# Shaping a minibinder against acetaldehyde dehydrogenase

A phenylalanine on a loop marks this site on acetaldehyde dehydrogenase from Burkholderiales. Our starting binder, a helical protein of 85 residues, gathers hydrophobic side chains around that ring and lays its second helix across the neighbouring strands and loops.

Target: MTSTREAVVATPHALRVIGELQQRHGALMFYQSHGCCDGSTPMCFVQGEMGLNASDVLLGQIGGVPFYASEAQAEYLQATQLVIDVGQGSLGTFSLEDADGLHFKALSRLWPEPEALPEAQPPRG

Starting binder: MAELFRKLRRILRELVREGFSEFHAEEMVEMLLRNLEAERRKNPEDSPEEIAKKLRRKFMRRLKSPAVKKFLDKFLEVFLEEARQ

Structure prediction before any mutation:
């Protein structure tokens, strides 16, 4: 039932914060812009507050909240899974959690055990 | 457009002097521009002044950091200057 590889997932701490923000603000959205690898910060807004370009990509959902990224960021992330966590301390952003002294953060990791495709290597003979 | 980006770059330098990283300040500008675009799409008959007032009221209620509030005010000032030209 659980099952497919998810391009973006969230830690239990991030899921709790998302739930609290949903209670306060209603429907939400995440957006991560293209930036250098170490500096890209996911941000959380009320759904519809971020204008999306036609090239922006829906990476998936965390806690029932859609997570969008620029096309360039999505392409950068193709070989990795994006894990969303929460750190202490405000970064001084317009992200909703900033008012609570928190910040969302993203970590990239290799997919846990990529699945072999049937066409990867035919048997010899 | 070029004049808008030039004025926004000046604001970015001021924020870097106040302790924001250059990358972080650029992200904040992008997010505000995207928020403005979303507001314009929702209310295409609003003047730039009406749009700026709506965004300011919304974000000032949410923001805690004086530096981020100051940045918002400077951003909106530049937006309005460009809209008058």

The structures, and whether each change favours binding, come from computation, with no measurement to confirm them. Each design mutates the best sequence so far, the parent sequence, and is compared with it.

## 1. Positions 23, 34, 58 and 71

We change the binder's phenylalanine 23 to glutamine, arginine 34 to threonine, lysine 58 to tyrosine and phenylalanine 71 to methionine. Phe23 lies on the target loop around Gly39, Lys58 pairs with target Glu49, and Phe71 touches that central ring, target Phe94. Arg34 hydrogen-bonds to target Tyr31 and Gly51 and forms a salt bridge with Asp56.

This is expected to hurt badly. No reliable binding pose emerges, so we cannot tell which loss matters most.

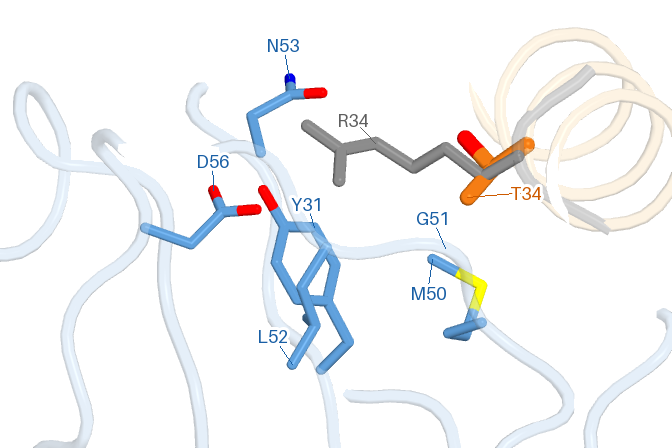
Arginine 34 (gray) to threonine (orange), overlaid on the parent's pose, with target Tyr31, Gly51 and Asp56 in blue. Here and below, any dashes link polar atoms that lie close in one sampled model; some don't hold up in repeat predictions, and the text doesn't count them.

## 2. Positions 28, 32 and 66

Next come methionine 28 to arginine, leucine 32 to alanine and proline 66 to glutamate. Met28 and Leu32 rest against target Phe94, while Pro66 makes no lasting contact.

The combination is expected to help, and becomes the parent sequence. Arg28 and Ala32 both still touch the ring, and Glu66 stays clear of the target. Arg28 adds hydrogen bonds to the backbone of target Leu91 and Gly92, and binder Arg62 gains one to that of Phe94. These may secure the loop, though no mutation is tested alone.

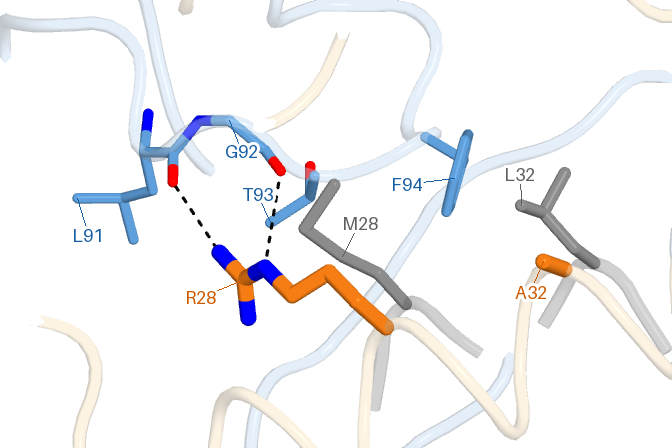
Methionine 28 to arginine and leucine 32 to alanine, beside target Leu91, Gly92 and Phe94.

## 3. Positions 24, 32, 58 and 72

This design takes histidine 24 to lysine, alanine 32 to leucine, lysine 58 to isoleucine and leucine 72 to methionine. His24 grazes target Gly39 and Thr41, Ala32 meets target Phe94, which Leu72 only brushes, and Lys58 pairs with target Glu49.

Together they are expected to hurt severely, and the binder cannot be placed with confidence. Isoleucine cannot keep the salt bridge, which may contribute.

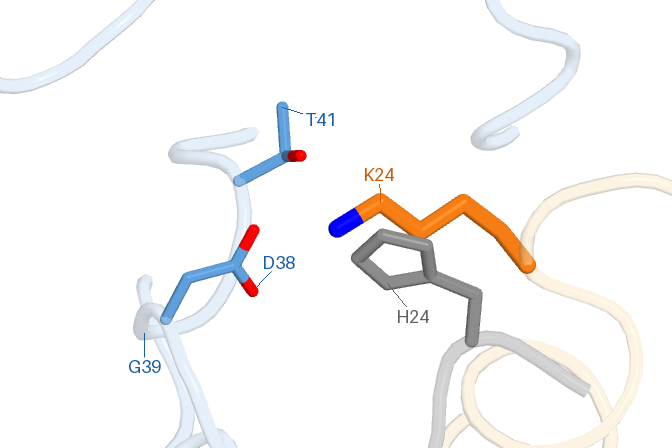
Histidine 24 to lysine, near target Asp38, Gly39 and Thr41.

## 4. Positions 32, 34 and 72

We mutate alanine 32 to aspartate, arginine 34 to lysine and leucine 72 to isoleucine. Ala32 and, marginally, Leu72 touch target Phe94; Arg34 links target Tyr31, Gly51 and Asp56.

The set is expected to hurt greatly, leaving no convincing pose. Aspartate plausibly dislikes burial against an aromatic ring, and lysine keeps arginine's charge without its spread of hydrogen-bond donors.

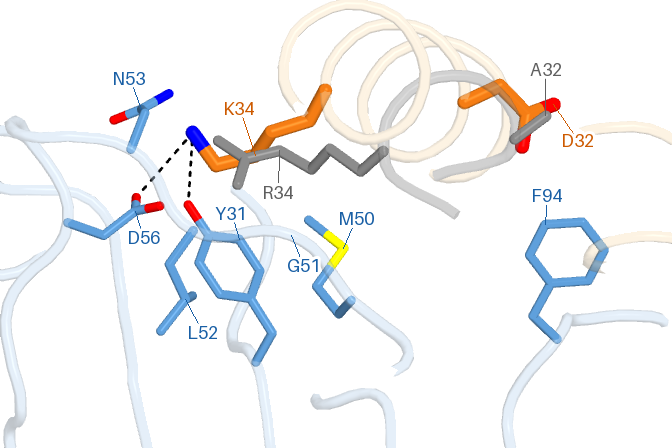
Arginine 34 to lysine and alanine 32 to aspartate, with target Tyr31, Asp56 and Phe94.

## 5. Positions 23, 38 and 71

The mutations are phenylalanine 23 to methionine, alanine 38 to proline and phenylalanine 71 to isoleucine. Phe23 covers target His34, Gly35 and Ser40, Ala38 touches target Glu49, and Phe71 meets target Phe94.

They are expected to hurt. Met23 settles on target Gly39, Pro38 shifts to target Met50 and Gly51, and Ile71 loses contact. Reduced aromatic packing could be responsible, as could proline straining the helix.

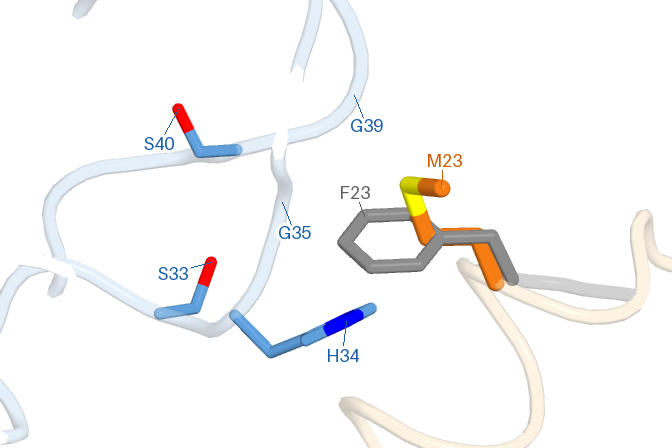
Phenylalanine 23 to methionine, against target His34, Gly35, Gly39 and Ser40.

## 6. Position 62

Here the only mutation is arginine 62 to leucine. The arginine pairs with target Glu49, hydrogen-bonds to the Phe94 backbone and lies along Ser95 and Leu96.

This alone is expected to hurt heavily, and no dependable pose remains. Arginine probably ties the target's Glu49 and Phe94 loops to the binder through polar bonds that leucine cannot make.

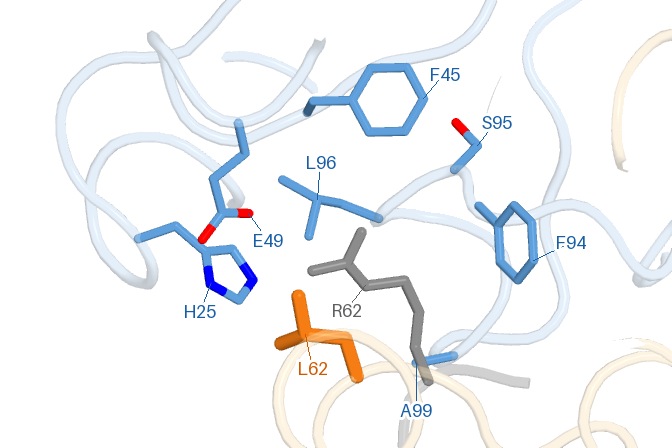
Arginine 62 to leucine, among target Glu49, Phe94 and Leu96.

## 7. Position 35

Now we change asparagine 35 to phenylalanine. The asparagine only skims target Phe45, Glu49 and Met50.

The mutation is expected to help and is carried forward. The new ring packs against all of those residues and reaches target Phe94, apparently filling a largely hydrophobic space that a small amide leaves open.

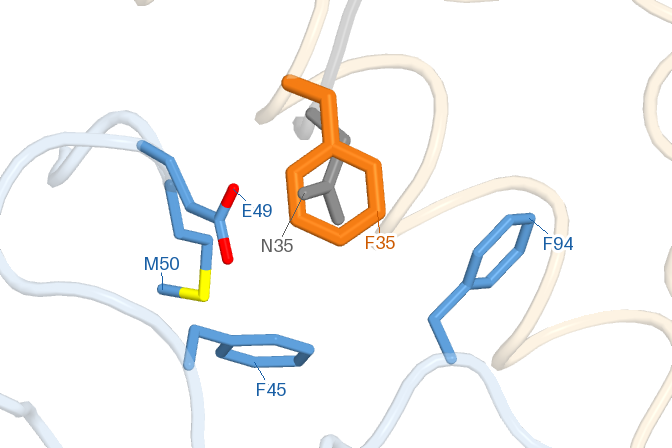
Asparagine 35 to phenylalanine, among target Phe45, Glu49, Met50 and Phe94.

## 8. Position 38

Mutating alanine 38 to serine adds a hydroxyl to a methyl group that rests on target Glu49 and Met50.

That addition is expected to hurt. Ser38 hydrogen-bonds to the backbone of target Gly48, but the packing goes, as does binder Arg41's bond to target Leu52. The new bond seemingly fails to repay those losses.

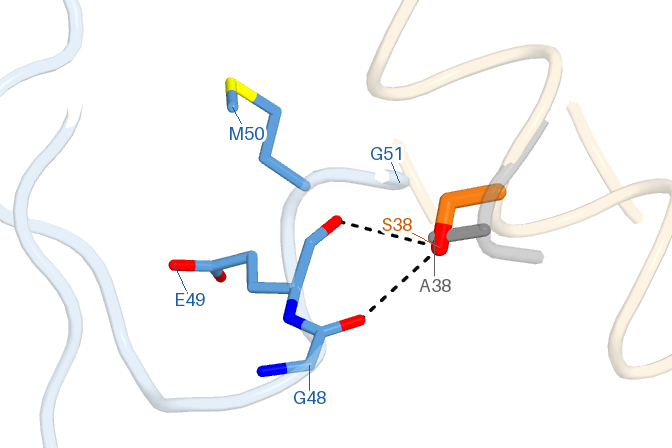
Alanine 38 to serine, beside target Gly48, Glu49 and Met50.

## 9. Positions 27, 58, 62 and 63

This design combines glutamate 27 to proline, lysine 58 to arginine, arginine 62 to methionine and leucine 63 to phenylalanine. Glu27 touches target Ser33 and Met43, both basic residues pair with target Glu49, and Leu63 contacts target Phe94.

It is expected to hurt substantially, with no trustworthy pose. Losing Arg62 is a likely cause given design 6, and a proline within the helix may compound it.

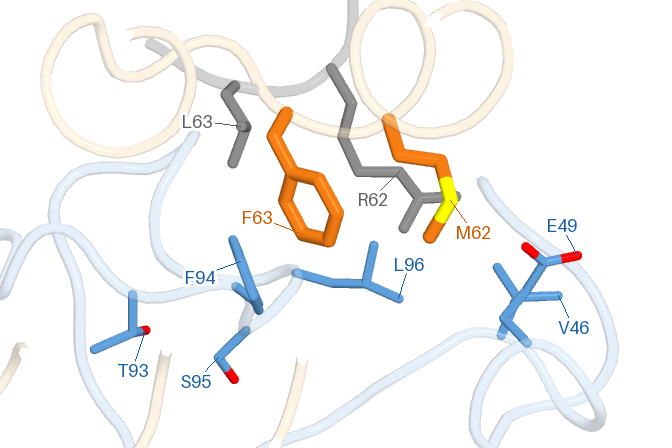
Arginine 62 to methionine and leucine 63 to phenylalanine, near target Glu49, Phe94 and Leu96.

## 10. Positions 28, 31, 34 and 38

We change arginine 28 to leucine, methionine 31 to phenylalanine, arginine 34 to isoleucine and alanine 38 to tyrosine. Arg28 bonds to target Gly92, and Arg34 to target Tyr31, Gly51 and Asp56. Met31 sits on target Tyr31, Met43, Phe45 and Met50, and Ala38 on target Glu49 and Met50.

Overall, this is expected to hurt. Phe31 and Tyr38 make broader contact, but Leu28 and Ile34 give up the arginines' polar bonds, suggesting that extra packing does not replace them.

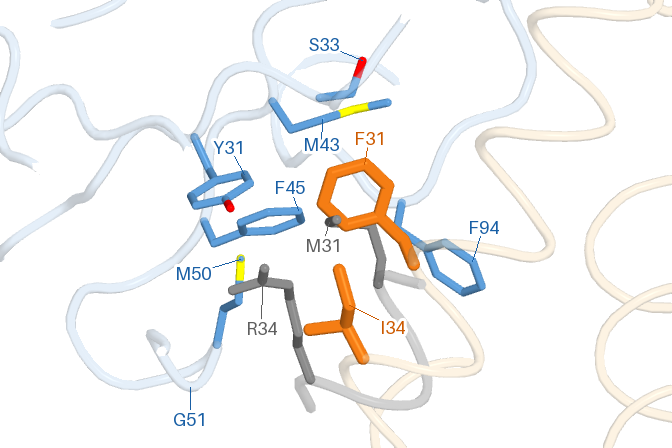
Methionine 31 to phenylalanine and arginine 34 to isoleucine, over target Tyr31, Met43, Phe45 and Met50.

## 11. Positions 9, 24, 59 and 64

Next are arginine 9 to glutamine, histidine 24 to glutamine, phenylalanine 59 to leucine and lysine 64 to arginine. Arg9 has no regular partner, His24 touches target Leu91 and Thr93, Phe59 meets target Phe94, and Lys64 rests on target Ala99.

These are expected to help, and all enter the parent sequence. Neither glutamine holds a contact, and Leu59 stays on the ring. Arg64 reaches target Ser90 and hydrogen-bonds to the Ala99 backbone, while binder Phe23 covers more of its loop. Either could underlie the predicted gain.

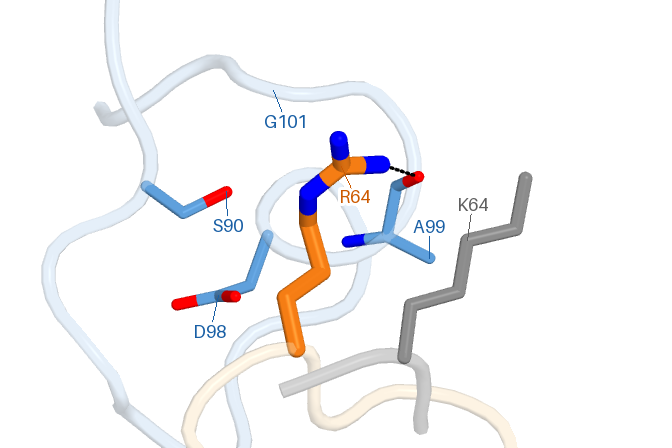
Lysine 64 to arginine, with target Ser90, Asp98 and Ala99.

## 12. Positions 31, 63 and 68

We take methionine 31 to tyrosine, leucine 63 to phenylalanine and valine 68 to leucine. Met31 nestles among target Tyr31, Met43, Phe45 and Phe94, Leu63 also meets that last ring, and Val68 touches target Gly92.

The design is expected to hurt. The larger residues keep their partners, and Leu68 adds target Thr93 and Phe94, but binder Glu27 loses target Ser33 and Met43. Perhaps the added bulk displaces it.

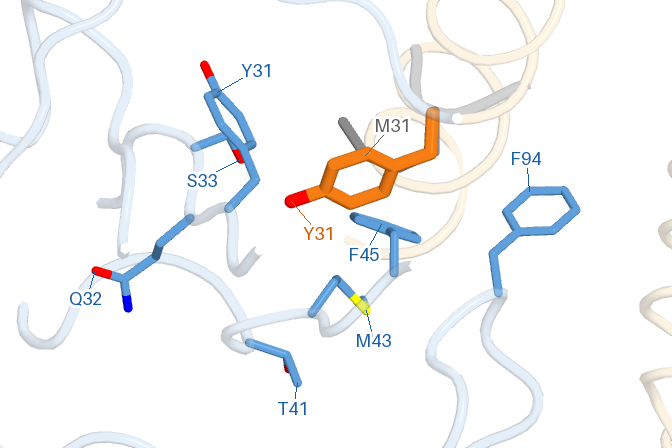
Methionine 31 to tyrosine, among target Tyr31, Ser33, Met43 and Phe45.

## 13. Positions 27, 34, 41 and 59

Here we have glutamate 27 to glutamine, arginine 34 to valine, arginine 41 to lysine and leucine 59 to threonine. Glu27 bonds to target Ser33, Arg34 holds its network around target Asp56, Arg41 grazes target Leu52, and Leu59 contacts target Phe94.

The mutations are expected to hurt sharply, and the pose becomes uncertain. Valine is a reasonable suspect, since it cannot reproduce Arg34's side-chain bonds.

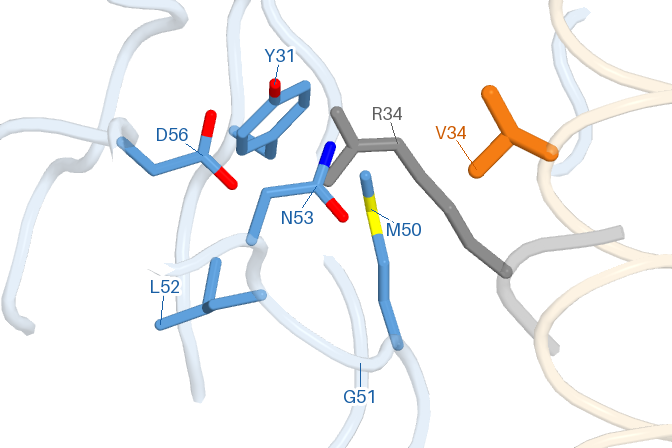
Arginine 34 to valine, facing target Tyr31, Gly51 and Asp56.

## 14. Positions 28, 34, 38 and 63

This design carries arginine 28 to tryptophan, arginine 34 to aspartate, alanine 38 to proline and leucine 63 to isoleucine. In that order, the old residues engage the target's Leu91 and Gly92 backbone, Asp56 and its surroundings, Glu49 and Met50, and Phe94.

It is expected to hurt a great deal. Without a credible pose we can only speculate, but Asp34 would put a negative charge near target Asp56.

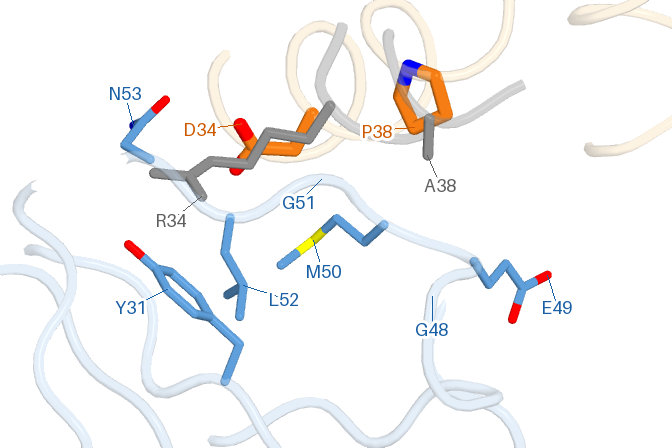
Arginine 34 to aspartate and alanine 38 to proline, near target Tyr31, Glu49, Met50 and Gly51.

## 15. Position 59

We mutate leucine 59 to tryptophan, at a position bordering target Phe94.

The swap is expected to hurt. Trp59 still touches the ring, while neighbouring contacts reshuffle: binder Leu72 gains target Phe94, Ala32 loses it, and binder Val68 leaves target Gly92. Crowding is possible, but the contacts give no clear explanation.

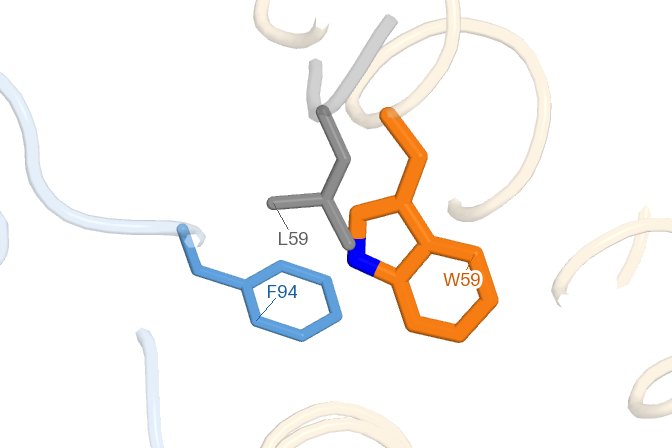
Leucine 59 to tryptophan, beside target Phe94.

## 16. Positions 13, 25, 28 and 58

The mutations are arginine 13 to glutamate, alanine 25 to glycine, arginine 28 to lysine and lysine 58 to leucine. Arg13 and Ala25 lack persistent contacts, Arg28 bonds to target Leu91 and Gly92, and Lys58 pairs with target Glu49.

Collectively they are expected to hurt badly. Lys28 bonds only to target Gly92, Leu58 forfeits the salt bridge, and binder Glu27 loses its bond to target Ser33. Glycine may also loosen the helix.

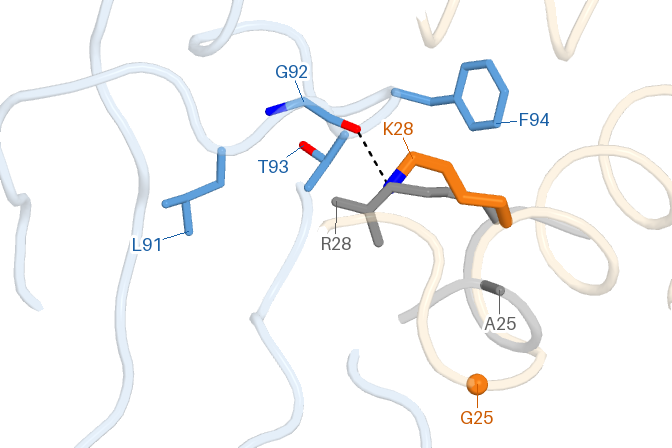
Arginine 28 to lysine and alanine 25 to glycine, near target Leu91, Gly92 and Phe94.

## 17. Position 27

Now glutamate 27 to glutamine appears alone. The glutamate hydrogen-bonds to target Ser33 and leans on Met43.

Predicted binding is essentially unchanged, and the parent sequence stays. Glutamine keeps the same contacts, so the charge seems dispensable, and design 13 probably suffers from its other mutations.

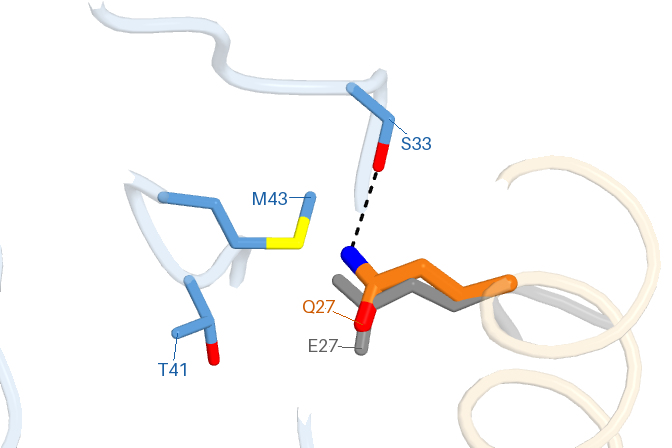
Glutamate 27 to glutamine, with target Ser33, Thr41 and Met43.

## 18. Positions 62, 64 and 71

We change arginine 62 to glutamine, arginine 64 to tyrosine and phenylalanine 71 to glycine. Arg62 bridges target Glu49 and Phe94, Arg64 bonds to target Ala99, and Phe71 flanks target Phe94.

This is expected to hurt severely. Gln62 keeps the backbone bond but loses the salt bridge, Tyr64 trades target Ala99 for a backbone-mediated bond with Asp98, and Gly71 loses the ring. The result fits a need for positive charge at 62, though the other losses may count too.

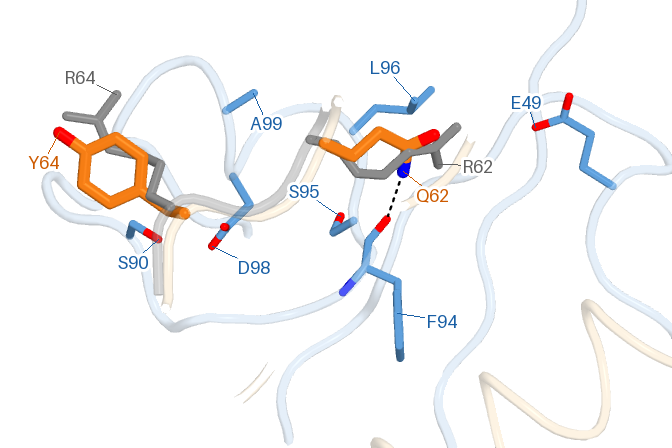
Arginine 62 to glutamine and arginine 64 to tyrosine, with target Glu49, Phe94, Asp98 and Ala99.

## 19. Position 23

Changing phenylalanine 23 to tyrosine adds a hydroxyl to the ring lying over target His34, Gly35, Gly39 and Ser40.

It is expected neither to help nor to hurt appreciably, so Phe23 stays. Tyr23 contacts target Cys36 instead, hinting that this loop accepts an aromatic ring in more than one position.

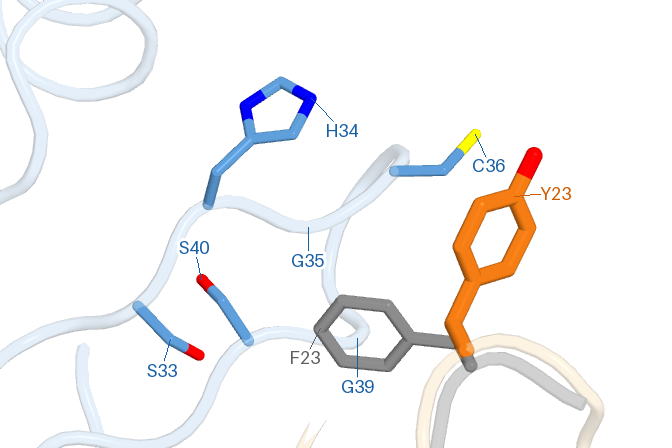
Phenylalanine 23 to tyrosine, near target His34, Gly35, Cys36 and Gly39.

## What this target wants

The best sequence is design 11, which includes the mutations of designs 2 and 7. It is predicted to bind far better than the start, with a confidently modelled interface.

Final binder: MAELFRKLQRILRELVREGFSEFQAEERVEMALRFLEAERRKNPEDSPEEIAKKLRRKLMRRLRSEAVKKFLDKFLEVFLEEARQ

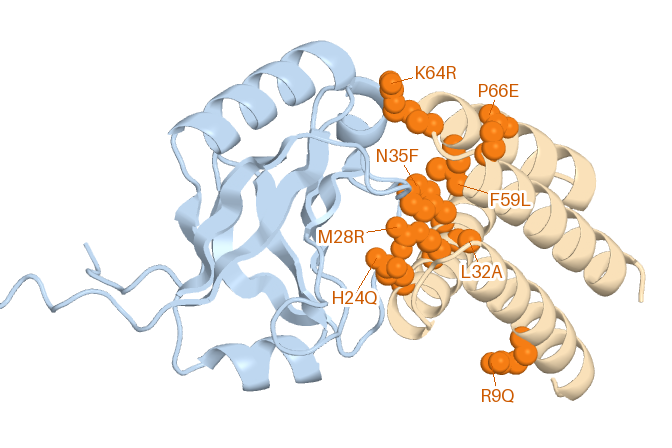
The final complex, with the target pale blue, the binder pale orange and side chains that differ from the start as orange spheres.

The predictions favour a hydrophobic collar around target Phe94, built from binder Met31, Ala32, Phe35, Leu59, Leu63 and Phe71. Phenylalanine at 35, which also covers target Phe45 and Met50, is the one gain traced to a single mutation. Bulk is not welcome everywhere: leucine is preferred to tryptophan at 59.

Around that collar they favour basic side chains. Binder Arg62 and Lys58 pair with target Glu49, binder Arg34 engages target Tyr31, Gly51 and Asp56, and binder Arg28 and Arg64 bond to the target backbone. Of these, only Arg62 is tested alone, although every design replacing Arg34 is predicted to be worse.

Binder position 23 accepts phenylalanine or tyrosine, and 27 accepts glutamate or glutamine, while 38 prefers alanine to serine. The predictions argue against trading the salt bridges for hydrophobic residues and, less certainly because the mutations come in groups, against proline or glycine in the second helix or an acid beside target Phe94.